A nanobody against a cyanobacterial HicB-like antitoxin

Our target is a HicB-like antitoxin domain from Cyanophyceae. The site lies along a helix with acidic and hydrophobic side chains, beside a short strand and neighbouring loops.

Here is the target: MKYSILIQWSEEDQVYVASLPEWGKYARTHGETYEEALENAQEVLEDLVYAYQQTQKPLPQPQTLQLA

And here is our starting nanobody: QVQLVESGGGSVQAGGSLRLSCAASGRTFGIRLLAWFRQAPGKERENVAVIIKKLGNPYYAESVKGRFTISRDNAKNTVYLQMNSLKPEDTAVYYCAAIALVSSPSEGDELKYYWGQGTQVTVSS

Modelled complex:
Amino acid sequence: MKYSILIQWSEEDQVYVASLPEWGKYARTHGETYEEALENAQEVLEDLVYAYQQTQKPLPQPQTLQLA
Amino acid sequence: QVQLVESGGGSVQAGGSLRLSCAASGRTFGIRLLAWFRQAPGKERENVAVIIKKLGNPYYAESVKGRFTISRDNAKNTVYLQMNSLKPEDTAVYYCAAIALVSSPSEGDELKYYWGQGTQVTVSS
Repeated sequence: MKYSILIQWSEEDQVYVASLPEWGKYARTHGETYEEALENAQEVLEDLVYAYQQTQKPLPQPQTLQLA
Repeated sequence: QVQLVESGGGSVQAGGSLRLSCAASGRTFGIRLLAWFRQAPGKERENVAVIIKKLGNPYYAESVKGRFTISRDNAKNTVYLQMNSLKPEDTAVYYCAAIALVSSPSEGDELKYYWGQGTQVTVSS
């Protein structure tokens, strides 16, 4: 998969938040470490792909890096 | 192995409400996704709503957005479908489904699909 994962520390929640930007503003999970947050995000990505396929929705376009 | 049992179906007039329940039992710790599907007479089974365990926001079919709400009670291993503003077009057999990751030494990790027996919902004019 080529989807983006953004991991940021949340002072409010005291966890690392992993956001999945291609899947919407509120598509995110978390972990107590970078590794846990990444693992949870990868799992959620698999589940999102499955859910879209069951609804026969087109998968979102990956936001790949474009260098100028 | 996961067993799913639906309840709460029945007959209701248009504009009414029903709440479906799906109790999951067995090896439920591997469940990653819970869903409701429905099948009307002469039509293909279609997805209605989905909860992904590690993602907060459910997904809904466009035809039910704003009227149906899927939710989960983790303590009871139960998923619910609250159906409001029901229409005759919502008449169908409603099925609970689960996706679980199952590990085996010989085949590794596999996603397995489990279905309930279905519960009839009938909405009259």

Nothing here is measured: every structure and every binding effect is a computational prediction. Numbering runs sequentially along each chain, without an antibody scheme. Substitutions are always in the binder, and each candidate is made from and compared with the best design so far, which we call the parent sequence.

1. We begin with I52F, N57I and Y59F in CDR2. I52 rests against the target's D47 and L48, N57 grazes its Y26, and Y59 lies on its L48 and Y52. This set is predicted to underperform the parent sequence. No reliable pose emerges; perhaps phenylalanine crowds position 52, but we cannot separate the three effects.

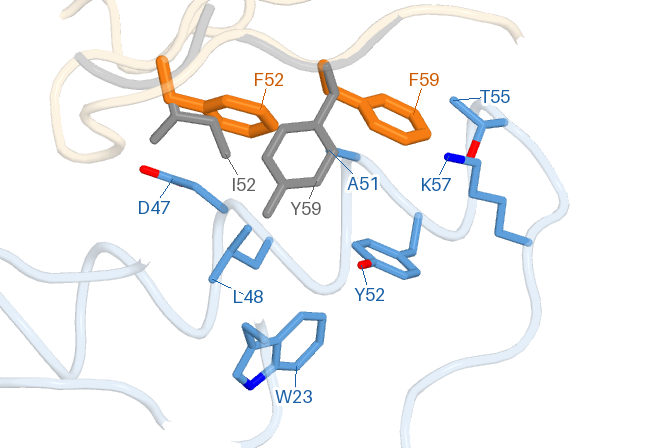
Y59F and I52F are overlaid on the parent pose near target D47, L48 and Y52, with old side chains gray, new ones orange and target residues blue. The close-ups each come from a single predicted structure, whose polar contacts are dashed; the text goes by what most predictions agree on, which may be fewer bonds.

2. Next come L33E, L55Q and N57R. L33, in CDR1, and N57 just brush the target's D47 and Y26 respectively, while L55 nestles among its A27, R28, V44 and L48. With these substitutions, binding is likely to be far poorer. The binder cannot be placed with confidence. Plausibly, glutamate repels D47 and glutamine suits the largely hydrophobic patch badly.

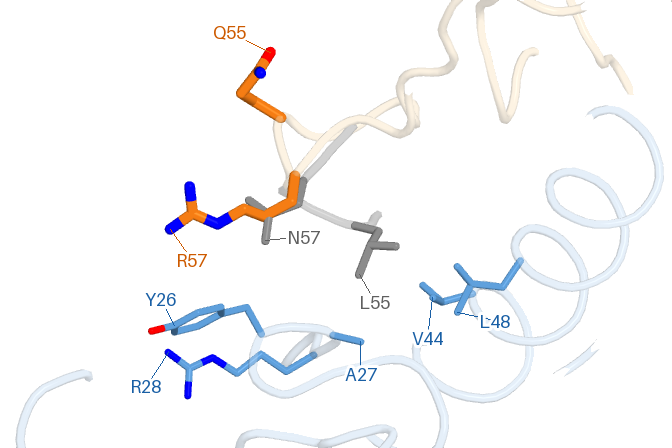
L55Q and N57R are overlaid on the parent pose near target Y26, A27, R28, V44 and L48.

3. Now take R32A, L55V and Y59P. R32, in CDR1, forms salt bridges with the target's E46 and D47 and hydrogen-bonds to its E43 backbone; L55 and Y59 flank its L48. Together these make the modelled binder bind much worse. The pose is uncertain, and I suspect the combined loss of charge pairing and hydrophobic surface.

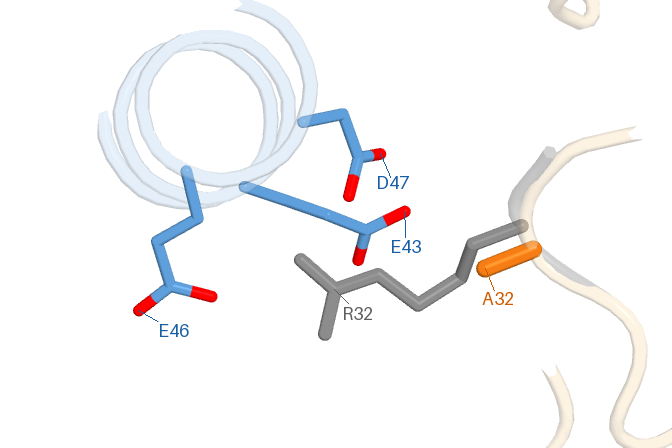
R32A is overlaid on the parent pose beside target E43, E46 and D47.

4. We check L33H, V50A and I99P. L33 and V50 lightly touch the target's D47 and A51 respectively, and I99, in CDR3, leans on its Y50. In the prediction, this looks like a major downgrade. We get no dependable pose; proline may distort the base of CDR3, though either companion could contribute.

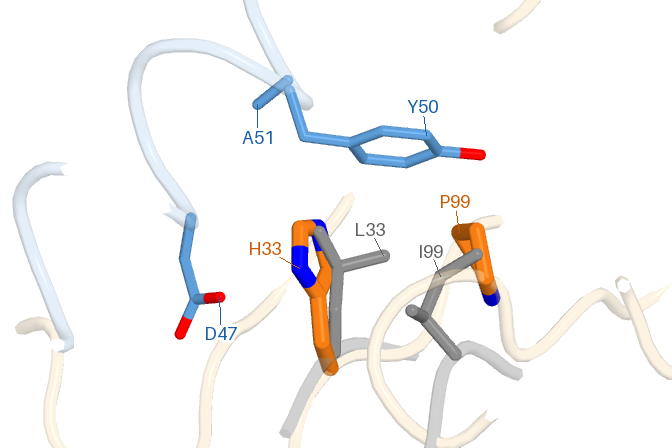
L33H and I99P are overlaid on the parent pose near target D47, Y50 and A51.

5. Consider K54A on its own. This CDR2 lysine forms a salt bridge with the target's E43, a hydrogen bond with its N40, and a backbone hydrogen bond with its T29. The computed result is a large regression from the parent sequence, with no trustworthy pose. Alanine retains the backbone groups, so we can infer that the long, charged side chain matters.

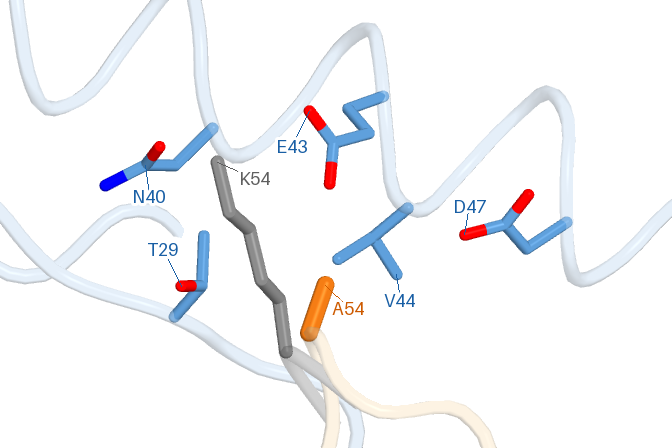
K54A is overlaid on the parent pose near target T29, N40 and E43.

6. This candidate combines L33Q, I52L and Y59R. L33 skims the target's D47, I52 meets its D47 and L48, and Y59 covers its L48 and Y52. It is predicted to fall far behind the parent sequence. No placement is convincing; arginine may be a poor replacement for a ring on hydrophobic surface.

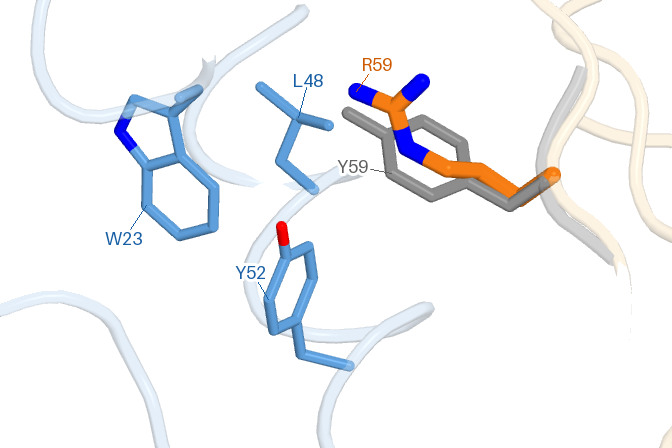
Y59R is overlaid on the parent pose near target W23, L48 and Y52.

7. We turn to I52V, L55F and Y59W, at three positions that all contact the target's L48. If we make these substitutions, we expect much weaker binding. The pose is unresolved. All three remain hydrophobic, which suggests that size and shape also count.

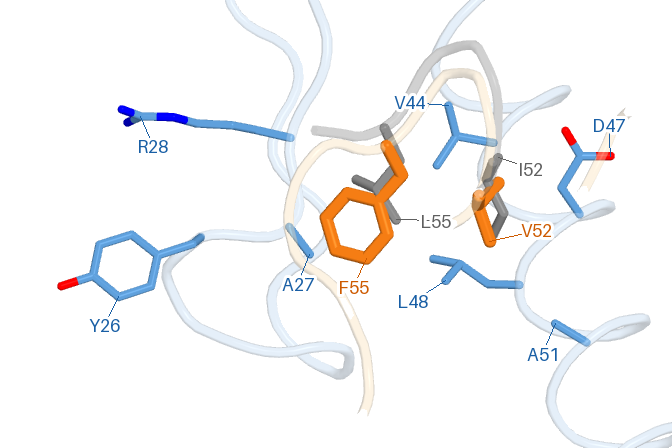
L55F and I52V are shown near target A27, R28, V44, D47 and L48.

8. Here we have K54L, L55F and Y59N. K54 engages the target's T29, N40 and E43, while L55 and Y59 lie against its L48. The set leaves predicted binding far worse, without a credible pose. Losing lysine's charge may suffice, given K54A, so we learn little about the other two.

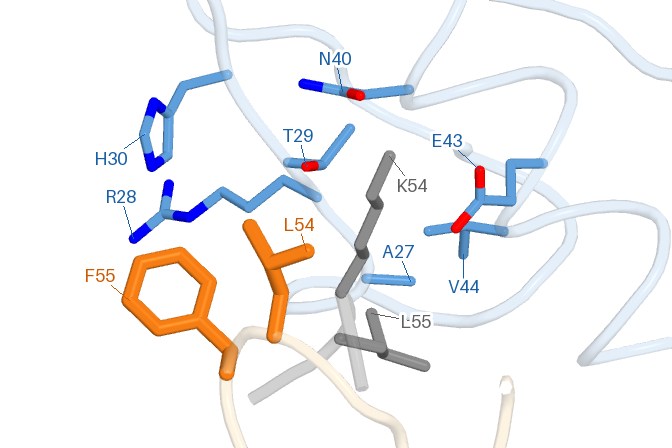
L55F and K54L are overlaid on the parent pose near target R28, T29, N40, E43 and V44.

9. Now we check L33V alone, where leucine makes only glancing contact with the target's D47. Computationally, this looks like an upgrade. V33 sits against D47, and the backbone of binder L111 gains a hydrogen bond to the target's Y50. A compact, nonpolar side chain may let the helix settle closer. This becomes the parent sequence.

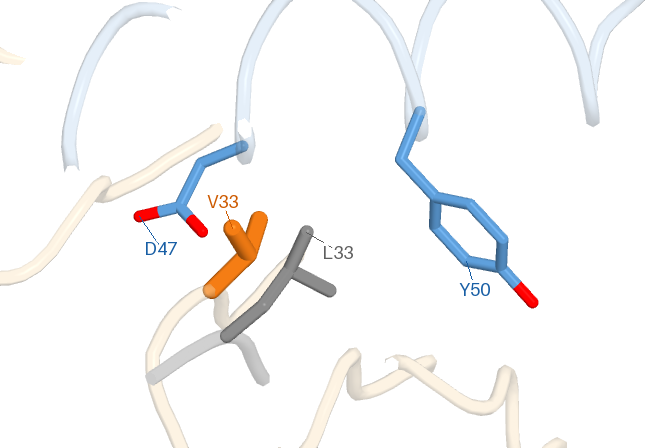
L33V is shown beside target D47 and Y50.

10. Next are I99V, E107S and G108P in CDR3. I99 now touches the target's Y50 and A51; the other two make no lasting contact. We get a predicted step back from the parent sequence. V99 keeps Y50 but loses A51, and S107 and P108 stay uninvolved. The shorter reach at 99 is a possible cause.

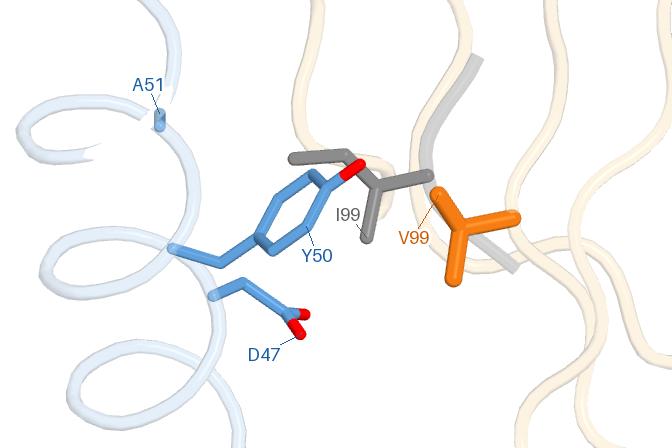
I99V is shown with target D47, Y50 and A51.

11. Take L55H, I99L and L111K. L55 contacts the target's A27, R28 and V44, and I99 its Y50 and A51; L111 lies along its E46 and Y50, with that backbone hydrogen bond. The modelled candidate badly underperforms the parent sequence. Its pose is unreliable, perhaps because two hydrophobic contact residues turn polar at once.

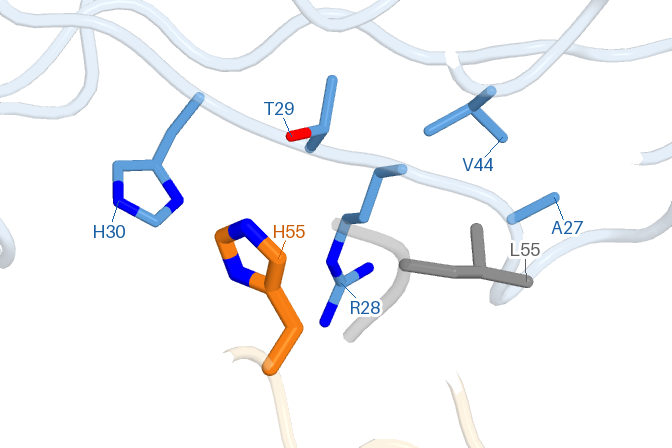
L55H is overlaid on the parent pose near target A27, R28 and V44.

12. What about R32D, N57T and L111I? R32 here pairs with the target's E43, E46 and D47, N57 grazes its Y26, and L111 meets its E46 and Y50. Binding is likely to be much poorer. No pose is well supported. Aspartate facing three acidic residues is my main suspect, although it is not tested alone.

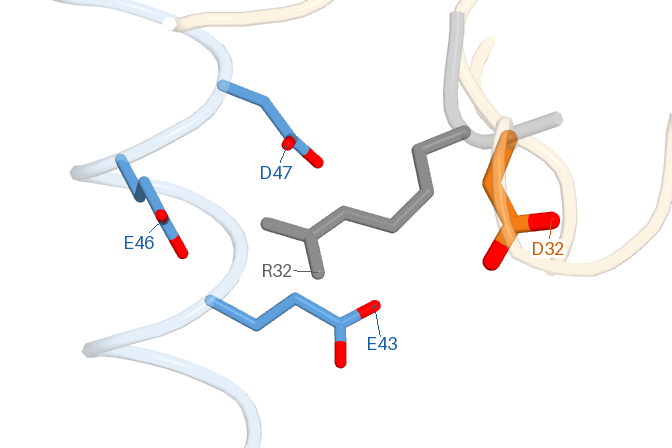
R32D is overlaid on the parent pose beside target E43, E46 and D47.

13. We move to K54I, N57Y and K112E. K54 bonds to the target's T29, N40 and E43, while N57 and K112 just reach its Y26 and Y50 respectively. These make the binder bind far worse in the model, with no clear placement. As with alanine and leucine at 54, the missing salt bridge is a plausible reason.

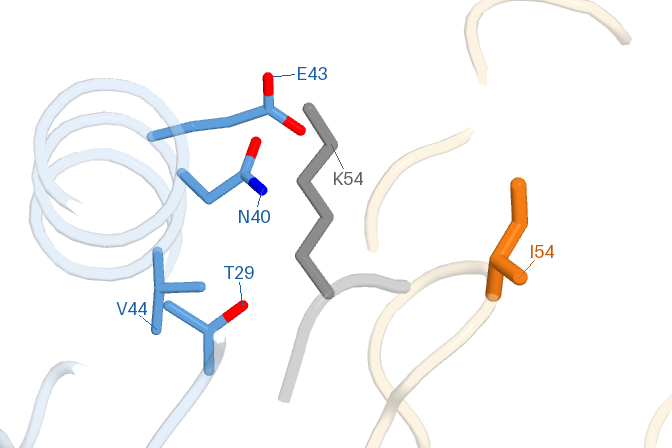
K54I is overlaid on the parent pose near target T29, N40 and E43.

14. Now we check I99V by itself, replacing the isoleucine that spans the target's Y50 and A51. It looks like a downgrade in predicted binding. V99 again reaches only Y50, although framework N47 picks up a contact with the target's T55. So this substitution suffices for a loss, probably because isoleucine's extra carbon helps fill the space by A51.

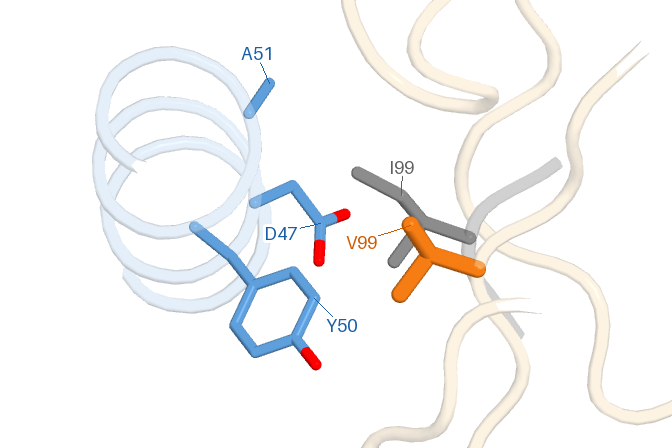
I99V is shown near target D47, Y50 and A51.

15. This candidate carries P58A in CDR2, with L101R and D109R in CDR3; none of the original residues touches the target steadily. It is a predicted improvement on the parent sequence. R101 forms salt bridges with the target's E46 and D47 and hydrogen-bonds to the E46 backbone. R109 also pairs with E46, while A58 stays clear. The pose shifts: binder V33, N47 and V50 gain contacts with target Y50, Q54 and A51 respectively, while binder F37 leaves target T55 and binder K54 loses its T29 bond and its packing against E43. Charge complementarity is a likely explanation, though no substitution is isolated. We carry all three forward.

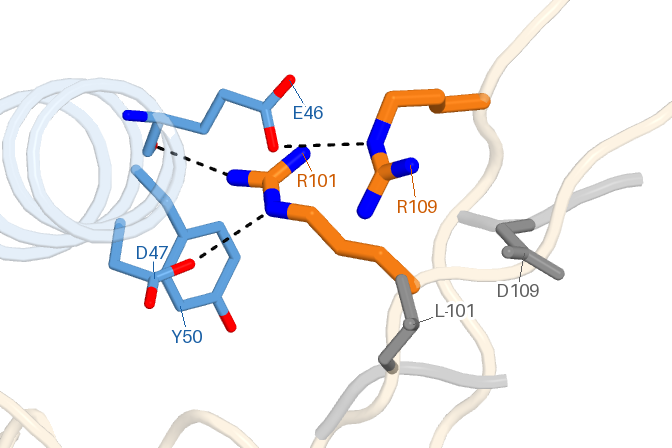
L101R and D109R are shown with target E46, D47 and Y50.

16. We try S106E, G108P and R109N. S106 and G108 have no persistent target contact, and R109 forms a salt bridge with the target's E46. This set is predicted to outperform the parent sequence, and we keep it. N109 hydrogen-bonds to E46, E106 and P108 make no steady contact, and R101 loses its bond to the E46 backbone. These contacts do not explain the gain; proline might stiffen the loop.

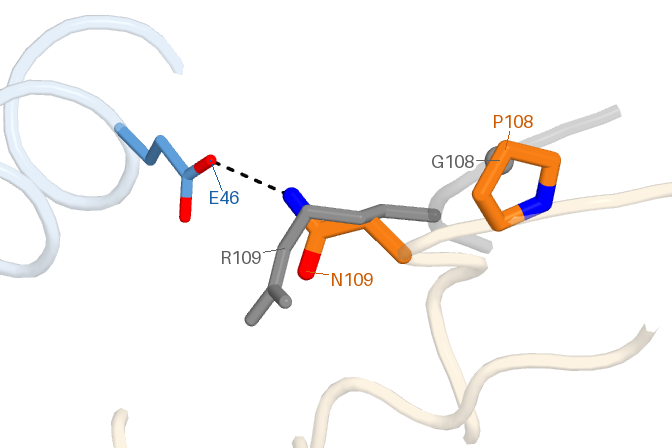
R109N and G108P are shown with target E46.

That candidate is our best overall, differing from the start by L33V, P58A, L101R, S106E, G108P and D109N. It is predicted to bind far better than the starting nanobody, with moderate confidence in its interface.

Here is its sequence: QVQLVESGGGSVQAGGSLRLSCAASGRTFGIRVLAWFRQAPGKERENVAVIIKKLGNAYYAESVKGRFTISRDNAKNTVYLQMNSLKPEDTAVYYCAAIARVSSPEEPNELKYYWGQGTQVTVSS

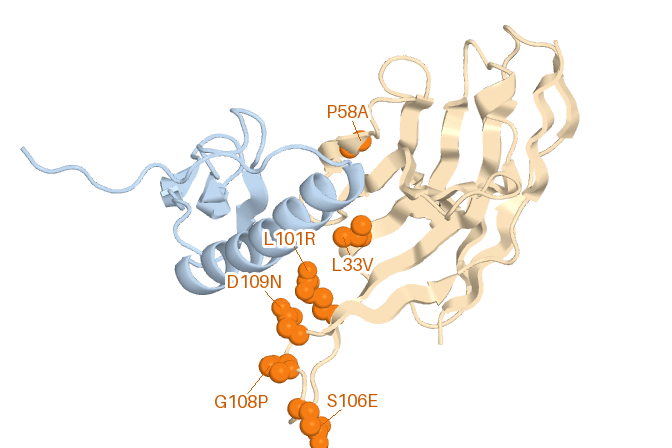
The final complex shows the target in pale blue, the binder in pale orange and the substituted side chains as orange spheres.

So what does this target want? The predictions favor positive charge facing its acidic E43, E46 and D47, supplied by binder K54 and R32, with the clearest evidence for K54. Binder N109 adds a hydrogen bond to E46, where a salt bridge appears dispensable. R101 arrives in a successful set but is not among the final design's main contacts.

They also favor closely fitted hydrophobic side chains: binder I52, L55 and Y59 around the target's L48, and binder V33, L111 and Y113 against its Y50. Single substitutions support valine over leucine at 33 and isoleucine over valine at 99.

Avoid removing the lysine at 54 or shortening 99 to valine. More tentatively, since these changes come only in groups, the predictions discourage acidic residues at 32 or 33, and polar or reshaped side chains in the CDR2 hydrophobic cluster.